# Fitting a nanobody to a GNAT acetyltransferase

A proline sits in a surface helix of the target, a GNAT family acetyltransferase from Gammaproteobacteria. Nonpolar side chains lie beside it, with acidic ones farther out. The binder is a nanobody that meets this site with its framework and its loops CDR1, CDR2 and CDR3.

Target sequence: MRHSSDIQIIEAGPQHIPVIHAMIDALAAHLQLGHERVATEQDLHNALFGPQPQAEVILAYVDEAATGFALFYNNYSTFRGRCGLHLEDLYVEPTWRAHGIGKRLLSHLAWLTLQRGCSRLEWWVLGEDEKAIAFYEALGATAKEEWQIFRLRGEPLQALADTSLH

Starting nanobody: QVQLVESGGGLVQAGGSLRLSCAASGRTDDIYYMGWFRQAPGKEREFVAVVIWRDDSIDYAHSVKGRFTISRDNAKNTVYLQMNSLKPEDTAVYYCAVLVRLRGTGFGIYWGQGTQVTVSS

Structure prediction before any mutation:
């Protein structure tokens, strides 16, 4: 039977933007975030392949079919003095779930993390998503519940920026 | 197994117009989107214009917005790119792309062979 040996992981190029866009749309619909603004094709091109890339994508293929993706970016840890990777999006087509594609994508990111001399791979998960949390814990990931995410955006961001002395 | 037939490229003076067309055939039951990319010598392939099949939403690269218009003919699984007010920097090989959903599972992308557009000053 066709299992993990039939799954190919590739690093995305500009020619893969259509497939990435379609999968991001599918992820947004699955999470019931369809009313949220989704990145346009131009937004994705700029973020992934512009003069200052902000993120990278790997894709999971079975034969001709793109079946999942991971979007990630570098970050830095001052305590270890080494980089890390942050996983922004992990998506597997529903009909391909439980075929090891999610694990294969994470396994590749873990390998890439070490290959780049980085020391950690991290991501966020909704606190109520018990299935995803169990999956991640089975891979040896641990929740870092002692930290909170703070976000400044819109008018408060502008207001704080306006107090800058340059 | 999707085949794409592109046409409409050529040589044109700056300020001129060209119209590209791309017809998809074969396994076209589940087109998700069709669109155009281009690649200039020594550069990466870049997005130009796309039509999402489900809702007819359209997006353009910033560099062509207002000058290029993408349109579709559902009966023929065909997209057109009307390129007006052409500039030398539009010179590139233009590729048609079609994204299909394969058998209710993953996505497959198919590309045409490309058509040369050359804009001379």

All structures and binding changes here come from computer prediction, with nothing measured in a lab. Numbering is sequential along each chain and follows no antibody scheme. Each variant is built on and compared with the current lead, the best design so far. Substitutions are always in the binder, and the residues they touch are the target's.

## CDR2 and CDR3 at the acidic rim

Val50 in CDR2 rests against the target's Glu41, and the backbone of Gly104 in CDR3 hydrogen-bonds to Thr95. Is Val50Ile with Gly104Lys a favourable change?

No, the prediction is unfavourable, and the starting design stays. The variant cannot be placed reliably on the target. Lysine may disturb a turn that suits glycine, or isoleucine may crowd Glu41.

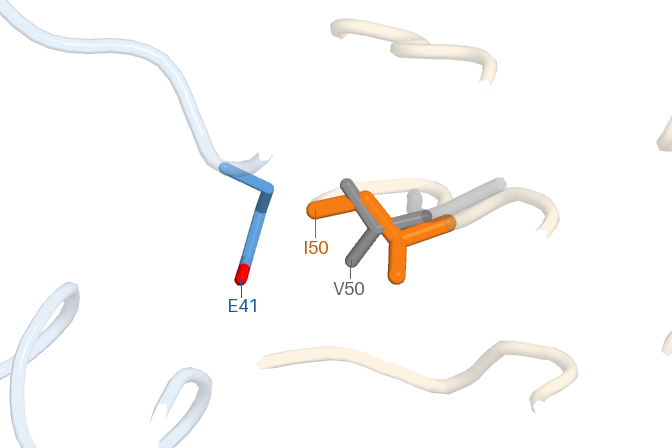
Val50Ile beside the target's Glu41, with the old side chain gray, the new one orange and the target blue. These views use one predicted model apiece and draw its polar contacts as dashes; the text goes by what most predictions agree on, which may be fewer bonds.

In CDR3, Arg101 forms a salt bridge with the target's Glu93, and Ile109 lies against the helix proline, Pro18. In what direction, if any, do Arg101Phe and Ile109Glu move binding?

Downward, by prediction, so both are dropped. No dependable pose emerges. Removing a positive charge near Glu93 and adding a negative one beside a nonpolar ring could each be costly.

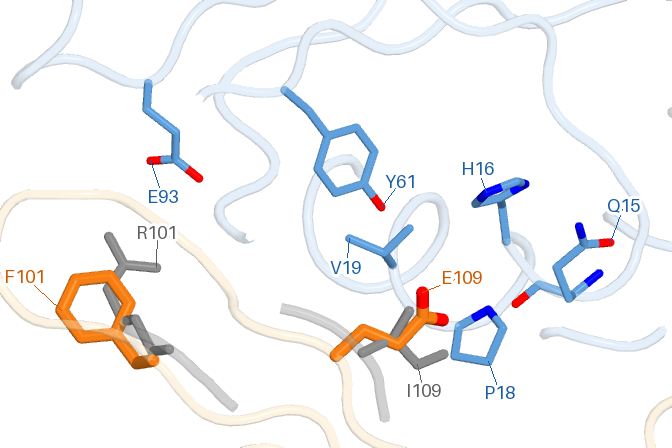
Ile109Glu and Arg101Phe, with the target's Pro18, Val19 and Glu93.

Gly106 in CDR3 only grazes the target's Ala65, Ala66, Glu93 and Trp96. Is Gly106Asp bad news for binding?

Yes, predicted binding suffers, and glycine stays. The variant's placement is uncertain, but there may be little room for a side chain here, and Glu93 could repel an acidic one.

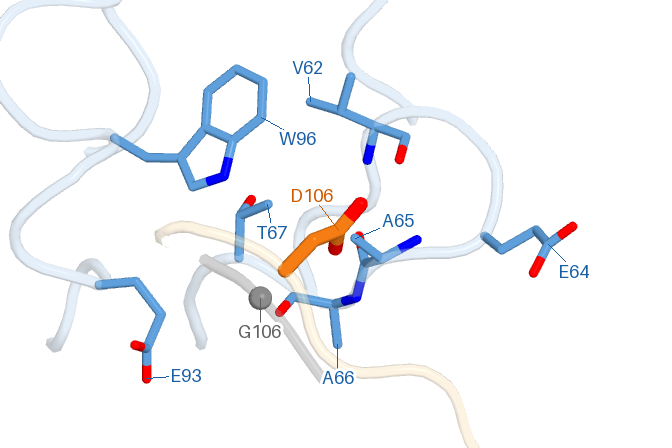
Gly106Asp laid onto the earlier design's pose, near the target's Ala65, Ala66, Glu93 and Trp96.

Asp59 in CDR2 touches the target's Thr40 and hydrogen-bonds to the backbone of Glu41 and Gln42. In CDR3, Arg101 pairs with Glu93, while Thr105 leans on and hydrogen-bonds to Trp96. Would Asp59Leu, Arg101Tyr and Thr105Val together favour binding?

No, they are computed to weaken it, and the variant is set aside. Its contacts cannot be assigned with confidence. Leucine's side chain cannot hydrogen-bond and tyrosine lacks arginine's charge, so lost polar pairings are a plausible cause.

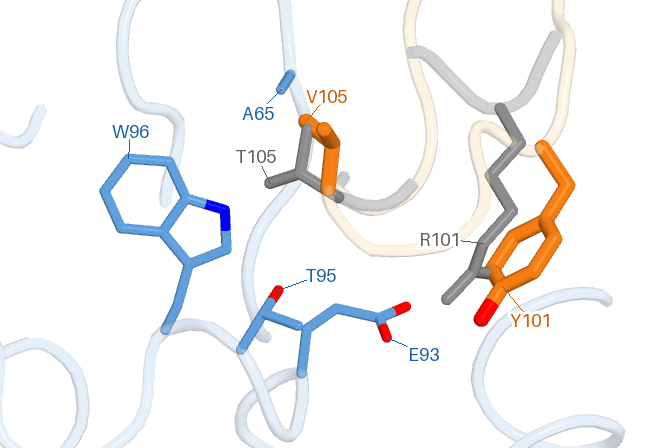
Thr105Val and Arg101Tyr, with the target's Glu93, Thr95 and Trp96.

## The proline helix and its surroundings

The binder's Ile109 sits against Pro18. Which way, if at all, does Ile109Leu shift binding?

Upward in the model, and this variant becomes the current lead. Leucine keeps the Pro18 contact, while the binder's Leu102 loses its packing with Glu64. These contacts do not explain the gain, though moving the side chain's branch away from the backbone may ease the fit.

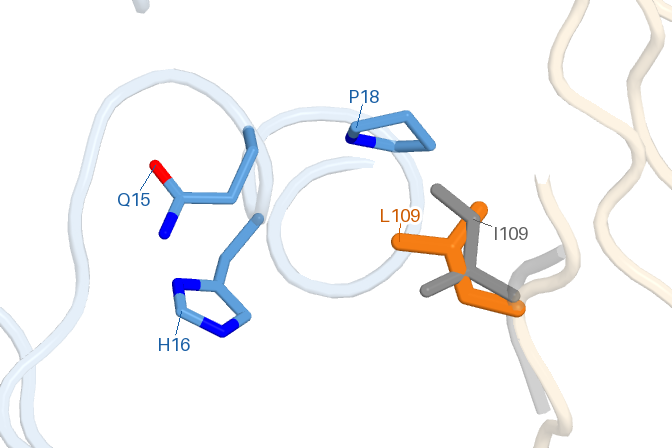
Ile109Leu beside the target's Gln15, His16 and Pro18.

In CDR3, Leu99 covers the target's Pro18 and Val19. The binder's Phe107 meets Ala22 and Met23 and shares a backbone hydrogen bond with Ala66. Do Leu99Pro and Phe107Leu spell trouble?

Yes, predicted binding falls sharply, and neither is kept. With no trustworthy pose, the reasons are inferred: proline may distort the base of the loop, and leucine may cover the helix less well than an aromatic ring.

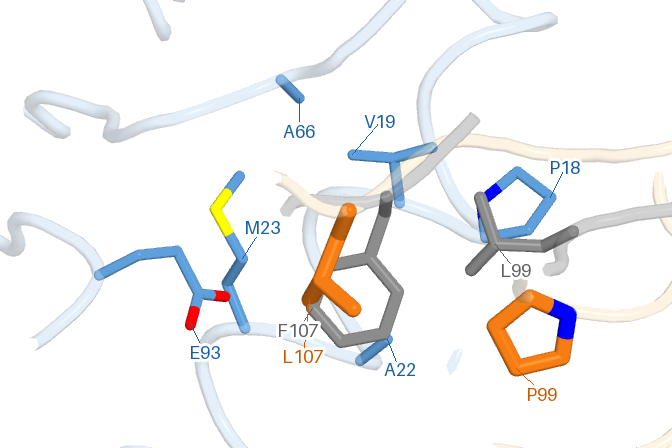
Phe107Leu and Leu99Pro, with the target's Pro18, Val19, Ala22 and Met23.

Tyr33 in CDR1 touches the target's Pro18 and hydrogen-bonds to Glu41. The binder's Asp59 bonds to Thr40 and the backbone of Glu41 and Gln42, while Gly106 skims Ala66, Glu93 and Trp96. Is the combination of Tyr33Phe, Asp59Asn and Gly106Asp favourable?

No, it is predicted to be strongly unfavourable, and the current lead stands. The binding geometry is unresolved. Gly106Asp already fares poorly alone, and losing the tyrosine hydroxyl and the charge at position 59 may add to the cost.

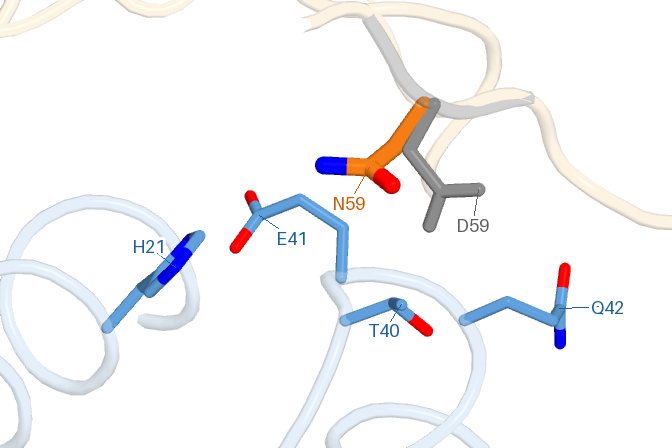
Asp59Asn laid onto the earlier design's pose, near the target's Thr40, Glu41 and Gln42.

The binder's Leu99 contacts Pro18 and Val19, Gly106 brushes Glu93 and its neighbours, and Phe107 meets Ala22, Met23 and Ala66. Where do Leu99Ser, Gly106Lys and Phe107Val take binding?

Steeply downward, as modelled, so all are discarded. No reliable arrangement is found. Serine and valine probably leave nonpolar surface uncovered, and lysine may not fit where glycine does.

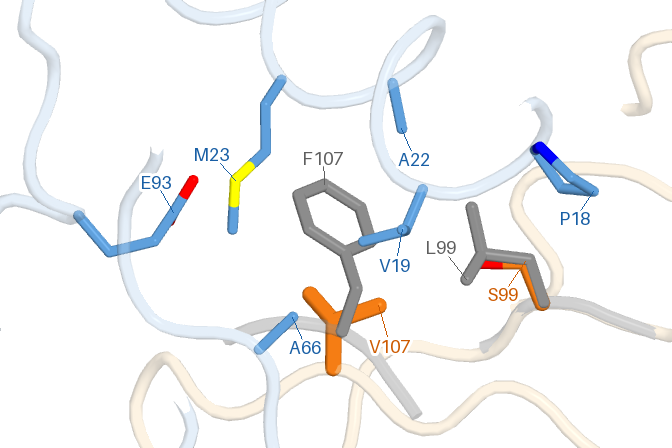
Phe107Val and Leu99Ser laid onto the earlier design's pose, near the target's Pro18, Val19, Ala22 and Met23.

Along CDR3, Leu99 lies on Pro18 and Val19, Thr105 meets Trp96 through packing and a backbone hydrogen bond, and Gly108 just reaches Glu64. Are Leu99Val, Thr105Val and Gly108Lys bad news?

No, good news: predicted binding rises greatly, and all three enter the current lead. Val99 touches Ala22 as well as Pro18 and Val19, Val105 keeps only the backbone bond, and Lys108 lies along Glu64 and Ala65. In CDR1, Tyr32 gains contact with Ala26 and Tyr33 with His21, while some contacts lapse, including Asp59's bond to Thr40. The compact Val99 may seat the helix better and lysine may suit the acidic rim, but their contributions cannot be separated.

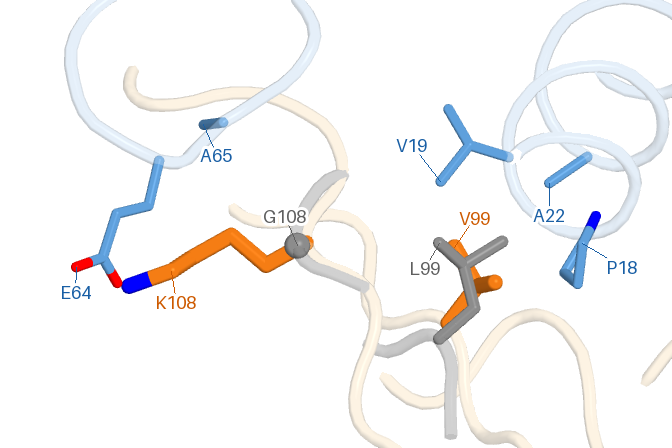
Leu99Val and Gly108Lys, with the target's Pro18, Val19, Ala22, Glu64 and Ala65.

The binder's Leu109 rests on Pro18. Would Leu109Trp be a favourable change?

No, binding is expected to weaken, so leucine remains. Tryptophan leaves Pro18 for the target's His16, Val19 and Tyr61. The framework gains contacts, but Gly104 loses its bond to Thr95 and Lys108 its packing with Glu64. The large ring seems to nudge CDR3 out of place.

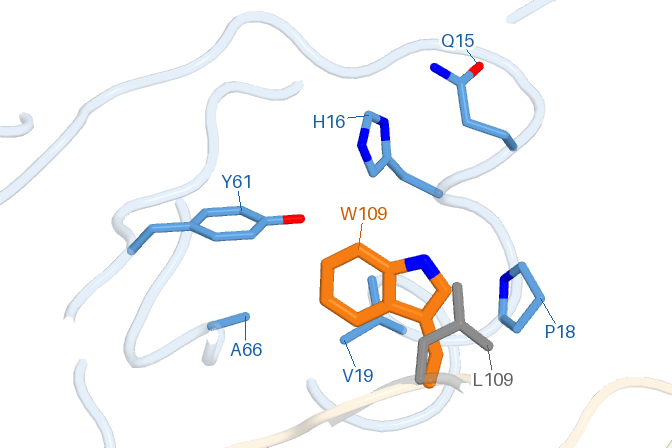
Leu109Trp among the target's His16, Pro18, Val19 and Tyr61.

## CDR1, CDR2 and the rest of the helix face

Tyr32 in CDR1 lies across the target's Ala22, Asp25 and Ala26, hydrogen-bonding to Asp25 and the Ala26 backbone. Asp55 in CDR2 has no consistent partner. In what direction do Tyr32Ile and Asp55Asn move binding?

Upward, by prediction, and both join the current lead. Ile32 touches only Ala22, and Asn55 still lacks a steady partner. Elsewhere, the binder's Ile52 gains His21 and Phe107 gains Ala26, while Gly104 releases Thr95 and Trp111 leaves Pro18. A smaller residue at position 32 may let its neighbours settle, or shedding a negative charge may help against this acidic site.

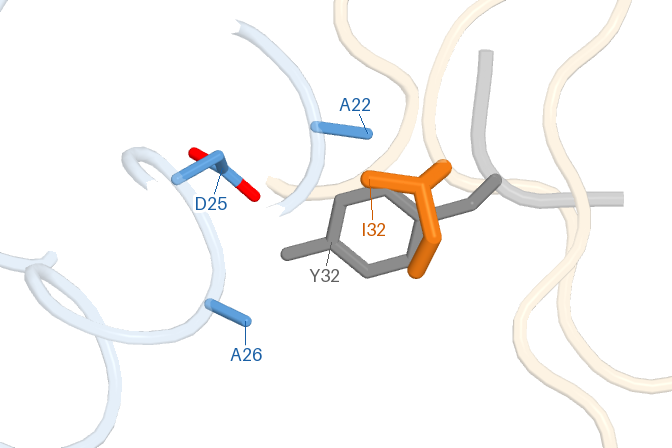
Tyr32Ile beside the target's Ala22, Asp25 and Ala26.

In CDR2, Arg54 forms a salt bridge with the target's Asp25 and touches Ala29, while Ser57 makes no lasting contact. Do Arg54Thr and Ser57Trp hurt binding?

Yes, modelled binding suffers badly, and the pair is dropped. Thr54 has no regular partner, and Trp57 meets His21 as the binder's Ile52 loses it. The missing salt bridge is a likely cause, though tryptophan may also displace useful packing.

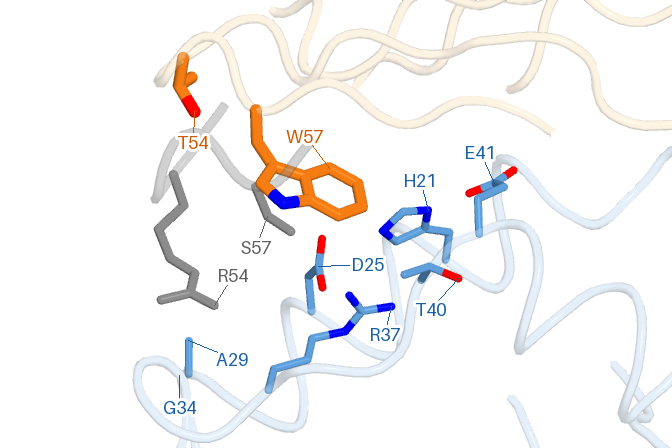
Ser57Trp and Arg54Thr, with the target's His21, Asp25 and Ala29.

The binder's Val50 lightly touches His21 and Glu41, Asp56 in CDR2 has no stable contact, and Leu109 covers Pro18 and Val19. Are Val50Ile, Asp56Asn and Leu109Arg favourable together?

No, the computed loss is large, and the current lead is unchanged. The pose is too uncertain to read. A charge on the nonpolar patch is a reasonable suspect, although Val50Ile also appears in an earlier losing variant.

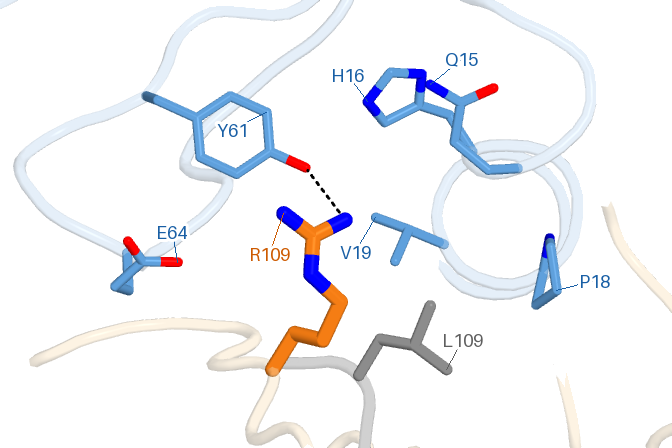
Leu109Arg near the target's Pro18, Val19, Tyr61 and Glu64.

The binder's Ile52 leans on His21 and Asp25, Asp59 hydrogen-bonds along Thr40 to Gln42, and Leu109 meets Pro18 and Val19. Which way do Ile52Pro, Asp59Gly and Leu109Asp send binding?

Far downward in the prediction, so none is retained. Pro52 loses steady contact, Gly59 scarcely reaches Glu41, and Asp109 keeps only Val19. The binder's Tyr33 shifts from Pro18 and Glu41 to Ala22 and Asp25, suggesting that the interface slips when several supports go at once.

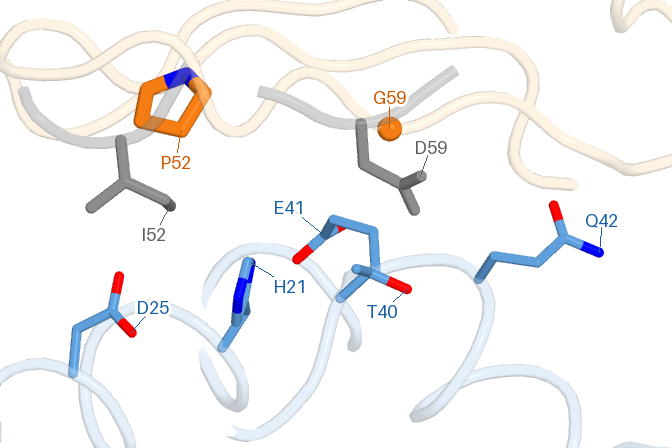
Asp59Gly and Ile52Pro, with the target's His21, Asp25, Thr40, Glu41 and Gln42.

The binder's Tyr33 sits among Pro18, His21 and Glu41, hydrogen-bonding to the glutamate, while Arg101 bonds to Tyr91 and pairs with Glu93. Is Tyr33Trp with Arg101Tyr bad news?

Yes, predicted binding drops heavily, and the variant is set aside. Trp33 keeps Pro18 and Glu41 but misses His21. Tyr101 hydrogen-bonds to Glu93, without the salt bridge or the Tyr91 bond. Every variant replacing Arg101 fares worse, which suggests its charge matters, though none changes it alone.

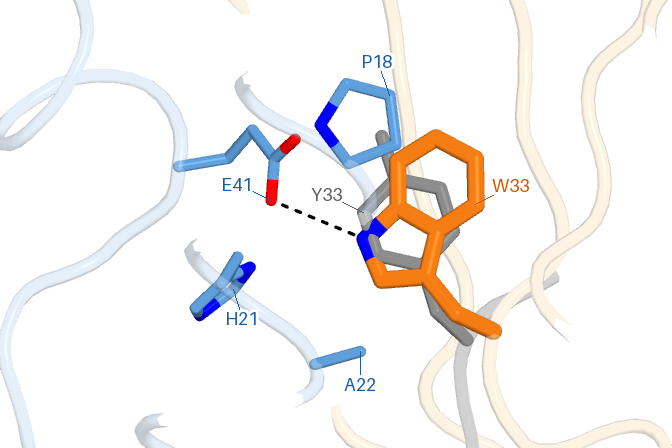
Tyr33Trp among the target's Pro18, His21, Ala22 and Glu41.

## The whole interface

The best design carries Tyr32Ile, Asp55Asn, Leu99Val, Thr105Val, Gly108Lys and Ile109Leu. Its interface is modelled with confidence, and it is predicted to bind far better than the starting nanobody.

Final sequence: QVQLVESGGGLVQAGGSLRLSCAASGRTDDIIYMGWFRQAPGKEREFVAVVIWRNDSIDYAHSVKGRFTISRDNAKNTVYLQMNSLKPEDTAVYYCAVVVRLRGVGFKLYWGQGTQVTVSS

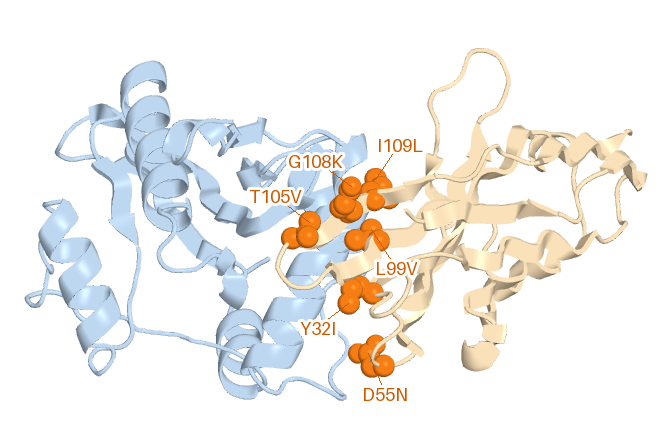
The final complex, with the target pale blue, the binder pale orange and side chains that differ from the start as orange spheres.

On the target's helix, from Pro18 to Ala26, the predictions favour well-fitted nonpolar side chains: the binder's Ile32, Ile52, Val99, Phe107 and Leu109. Only Leu109 has its benefit isolated by a single substitution.

Around that core, they favour positive charges facing the target's acids, with the binder's Arg54 at Asp25, Arg101 at Glu93 and Lys108 at Glu64. They also favour keeping Tyr33 and Asp59 as hydrogen-bond partners for the target's Thr40 to Gln42 stretch.

They disfavour aspartate in place of the binder's Gly106 and tryptophan at position 109. Less directly, the combined variants argue against a charge at 109, proline or serine at 99, a smaller residue at 107, and giving up Arg54, Asp59 or Arg101.